The starting design is a nanobody that sits against a Bartonella type IV secretion system protein, using all three CDR loops and several aromatic framework residues. Nothing here is measured: the structures and outcomes alike are computer predictions.

Target: MRNWLIGARTVYVDMRAEQDLINQTYSMTLPQSPAYRMLVEYHQQNDPYSRSANETVEVQVNAVIAISDDTWQIEWTETTRARTGAVNETKLWQATATVILATPKTEQQMMSNPIGLFVKQFAWTPRL

Starting nanobody: QVQLQESGGGLVQAGGSLRLSCAASGRTDSIEAMGWFRQAPGKEREFVAAIFWDSGSTNYADSVKGRFTISRDNAKNTVYLQMNSLKPEDTAVYYCAADGSESPVNRKYYWGQGTQVTVSS

Numbering runs sequentially along each chain, with no antibody scheme. The binder's F37, Y109 and W111 gather around target P114 and its neighbors. CDR2 covers target W72, L101 and L117, while CDR1 and CDR3 reach the target's N-terminus. Each step mutates the baseline, the best binder so far, and a mutation is kept only if it ranks better.

## A97->N

How does A97->N fare at the base of CDR3? It ranks worse. Alanine only grazes target I115, and the variant has no reliable pose. A larger, polar amide may suit that hydrophobic neighbor poorly.

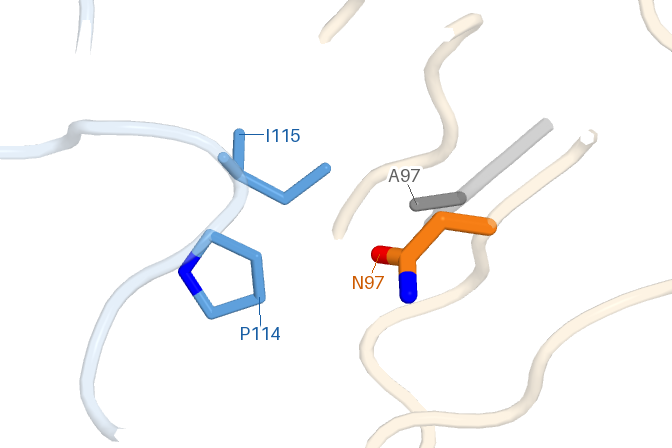
A97->N beside target P114 and I115, with the old side chain gray, the new one orange and target residues blue. Here and below, any dashes link polar atoms that lie close in one sampled model; the discussion ignores those that don't recur across predictions.

## E32->D

What comes of shortening a CDR1 acid with E32->D? The mutation is predicted to be harmful. Glutamate hydrogen-bonds to the backbone of target M1, whereas the aspartate variant cannot be placed confidently. The shorter chain may hold its charge in a less suitable spot.

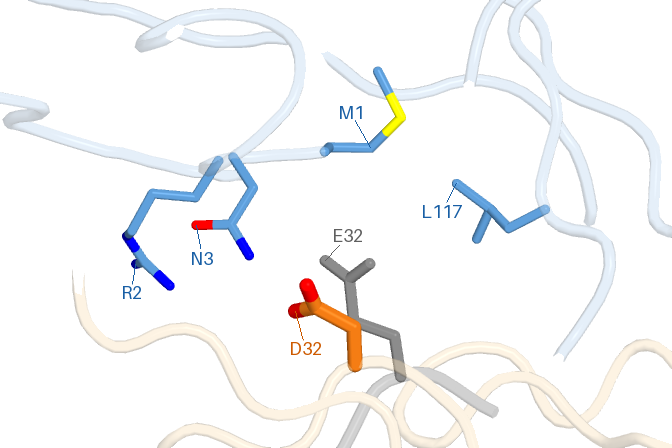
E32->D with target M1, R2, N3 and L117.

## E32->L

And if E32->L removes the charge? The ranking stays about level. Leucine gives up the bond to target M1 and just brushes target L117. Other contacts shift: binder A50 gains target L101, for example, while binder P104 loses target L21. These changes may offset one another.

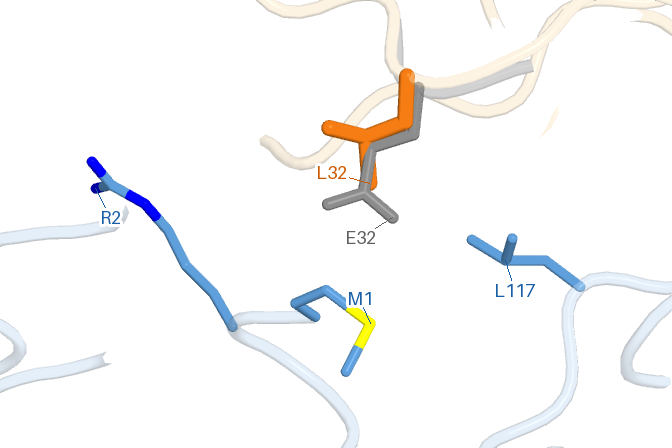
E32->L with target M1, R2 and L117.

## A33->M

What does A33->M do next door? It ranks worse. Alanine lies at the edge of target I115, and with methionine no dependable pose emerges, perhaps because there is little room for a long side chain.

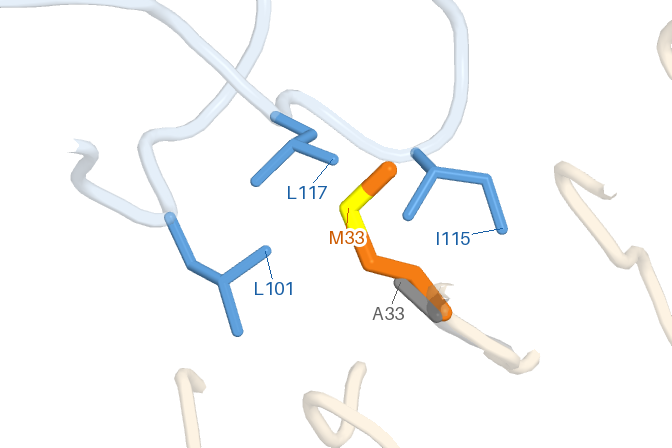
A33->M, overlaid on the earlier pose, with target L101, I115 and L117.

## N59->F

How does CDR2 take N59->F? The prediction is that it does harm. Asparagine rests against target L101 and hydrogen-bonds to target T103. Phenylalanine is bulkier and cannot make that bond, which may be why its pose is uncertain.

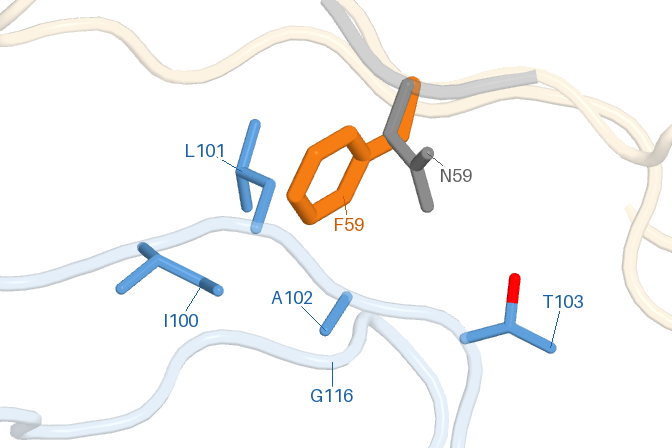
N59->F, overlaid on the earlier pose, near target L101, A102 and T103.

## S55->T

What happens when S55->T adds a methyl group in CDR2? The design ranks better and becomes the baseline. Serine touches target D69 and hydrogen-bonds to its backbone. Threonine loses the bond but keeps the contact and also reaches target W72. The added nonpolar surface may help, though binder R107 also gains target N3 and binder Y109 lets go of target S112.

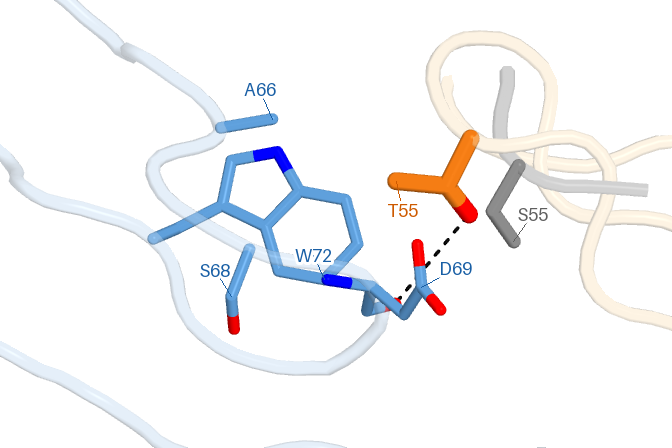
S55->T with target A66, S68, D69 and W72.

## R107->G

Where does removing a CDR3 side chain with R107->G lead? It is predicted to be helpful, and is carried forward. Arginine lies against target N3, Q24 and M28, while glycine has no consistent contact at this stage. Binder E32 gains a salt bridge to target R2, and binder T55 loses target W72. A smaller, more flexible residue may let the loops settle differently.

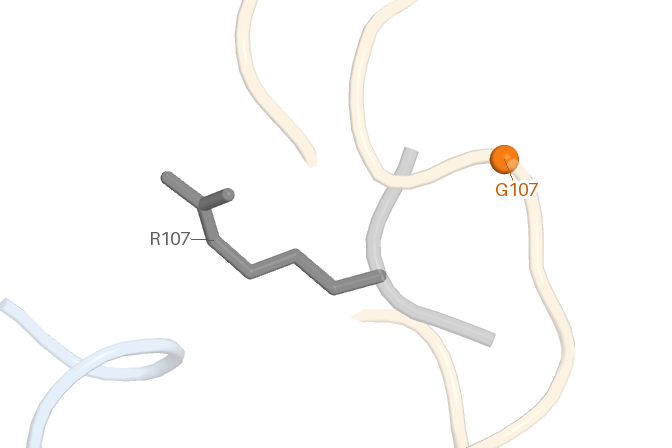
R107->G, with the old binder overlaid on the new pose and no target residue near enough to draw.

## G100->A

How does G100->A compare, in the same loop? It ranks worse. Both residues make a backbone hydrogen bond to target N3, so the contacts do not explain the drop.

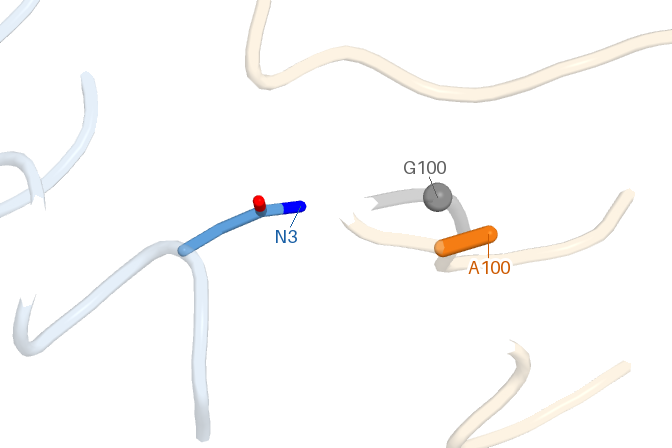
G100->A beside target N3.

## S101->I

What about a branched hydrophobe, through S101->I? It is predicted to be harmless, with no gain. Serine's contact with target R2 gives way to a light touch on target N3, suggesting that little depends on it.

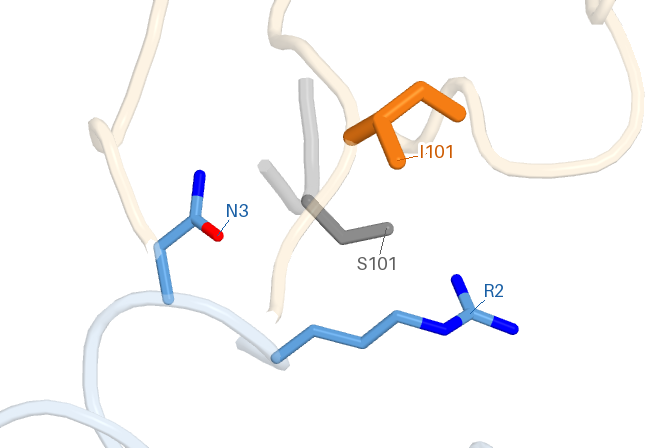
S101->I with target R2 and N3.

## N59->Y

What follows from N59->Y, which brings a ring with a hydroxyl? The design ranks far worse. Asparagine meets target L101 and bonds to target T103, but the tyrosine variant has no trustworthy placement. Both rings tried here do harm, suggesting that the site favors a compact polar group.

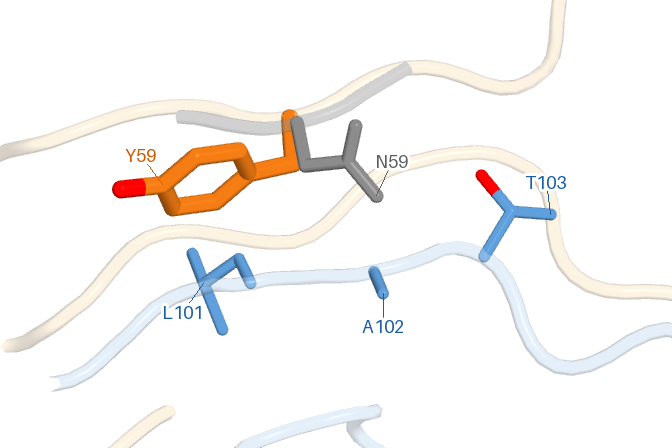
N59->Y, overlaid on the earlier pose, with target L101, A102 and T103.

## F52->L

How does CDR2 respond to F52->L? The variant ranks better and is the new baseline. Phenylalanine contacts target W72, V99, L101 and L117, and leucine keeps only the last two. A smaller aliphatic side chain may fit those two leucines more comfortably, even though it covers less surface.

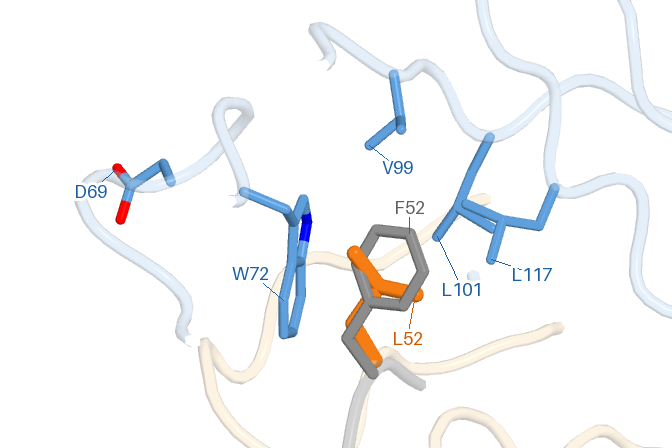
F52->L among target D69, W72, V99, L101 and L117.

## S101->L

What does S101->L bring? The ranking hardly moves. In this baseline serine only skims target R2 and N3. Leucine rests more fully on R2, and binder V105 gains target I6, but the extra contact brings no clear benefit.

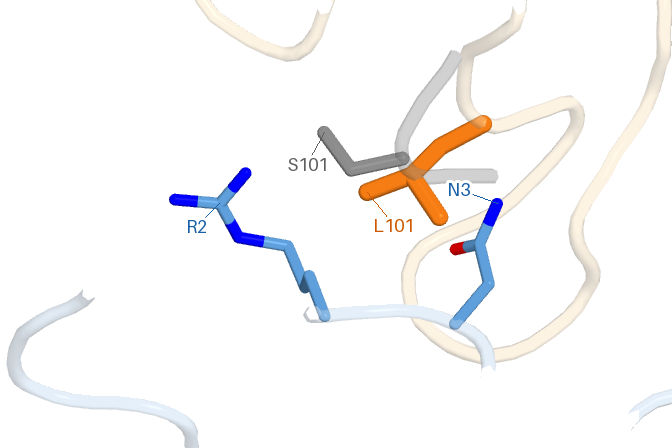
S101->L with target R2 and N3.

## D54->E

What results from lengthening a CDR2 acid with D54->E? It is predicted to be harmless. Aspartate lies against target W72, whereas glutamate lightly touches target V64, I65, A66 and W72. Binder S30 also gains a backbone hydrogen bond to target R2, without any net advantage.

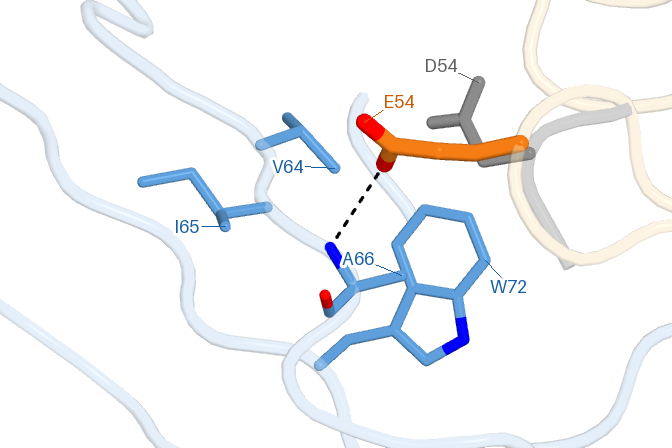
D54->E with target V64, I65, A66 and W72.

## P104->A

How does CDR3 fare without its proline, after P104->A? It ranks about the same. Proline by now only grazes target Y12 and L21. Alanine does likewise and brushes target I6, so the ring appears dispensable.

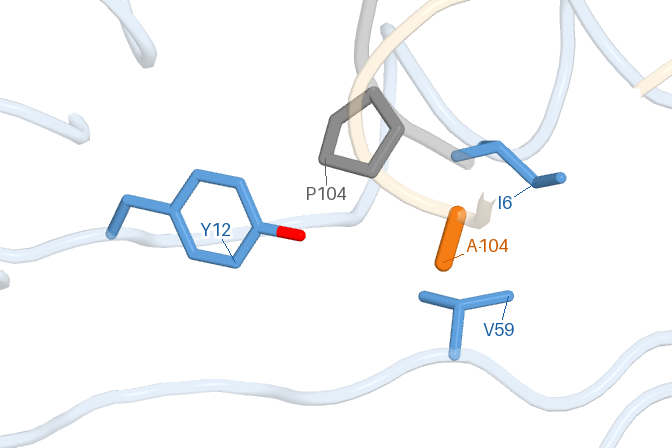
P104->A, with the old binder overlaid on the new pose, near target I6, Y12 and V59.

## G100->I

What is the effect of G100->I? It is predicted to be harmful. Glycine's backbone hydrogen bond to target N3 is replaced by a faint contact, although binder A33 gains target I115. Since alanine keeps the bond and also ranks worse, the loop may need glycine's small size or backbone freedom.

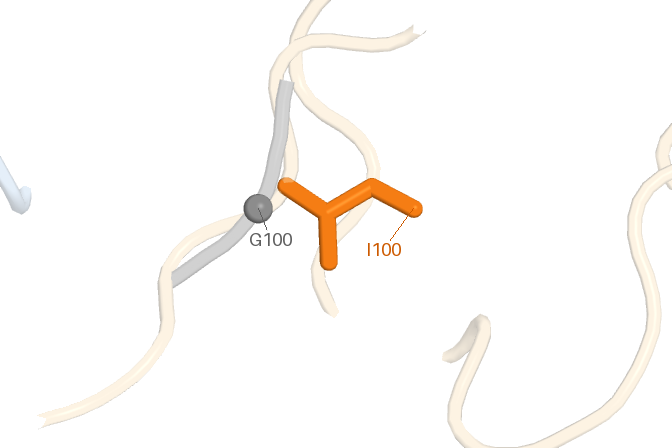
G100->I, with no target residue near enough to draw.

## S101->D

What does a negative charge do, introduced by S101->D? The design ranks level with the baseline. Serine skims target R2 and N3, while aspartate skims only N3 and forms no salt bridge with the nearby arginine.

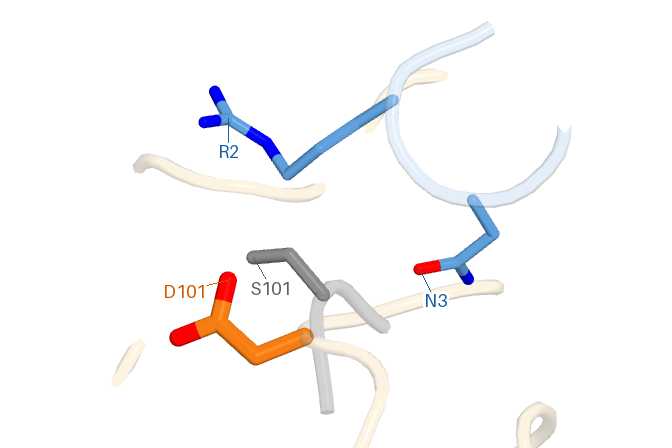
S101->D with target R2 and N3.

## What the target favors

The best design carries S55->T + R107->G + F52->L. It ranks far better than the start, and its interface is predicted with confidence.

Final nanobody: QVQLQESGGGLVQAGGSLRLSCAASGRTDSIEAMGWFRQAPGKEREFVAAILWDTGSTNYADSVKGRFTISRDNAKNTVYLQMNSLKPEDTAVYYCAADGSESPVNGKYYWGQGTQVTVSS

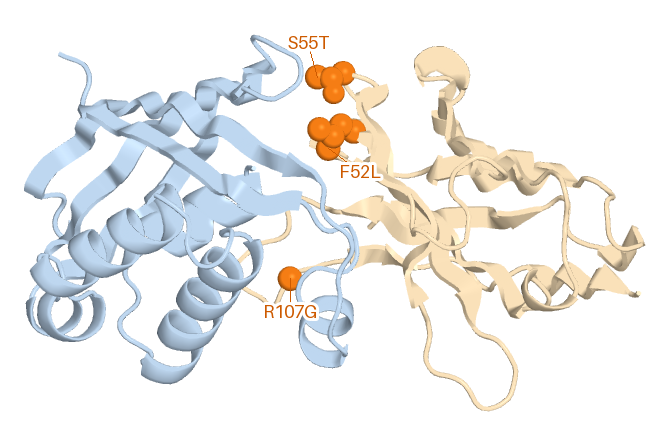
The final complex, with the target pale blue, the binder pale orange and side chains that differ from the start as orange spheres.

The predictions favor a binder that covers two hydrophobic patches. Binder F37, Y109 and W111 lay aromatic rings over the region of target M110, P114 and I115, though no step tests them. At target L101 and L117, leucine is preferred to phenylalanine in binder position 52. Nearby, threonine is preferred to serine at binder position 55, against target D69.

Polar contacts border these patches: binder N59 bonds to target T103, and binder E32 pairs with target R2, although leucine at 32 is tolerated in the starting design. In CDR3 the predictions favor glycine at 100 and 107, whose backbones bond to target N3 and Q24 respectively in the final model.

They disfavor aromatic rings at binder position 59, added side chains at 100, aspartate at 32, methionine at 33 and asparagine at 97. Binder positions 54, 101 and 104 accept the mutations tried without benefit. Overall, compact residues that fit appear to serve this target better than bulk added for more contact.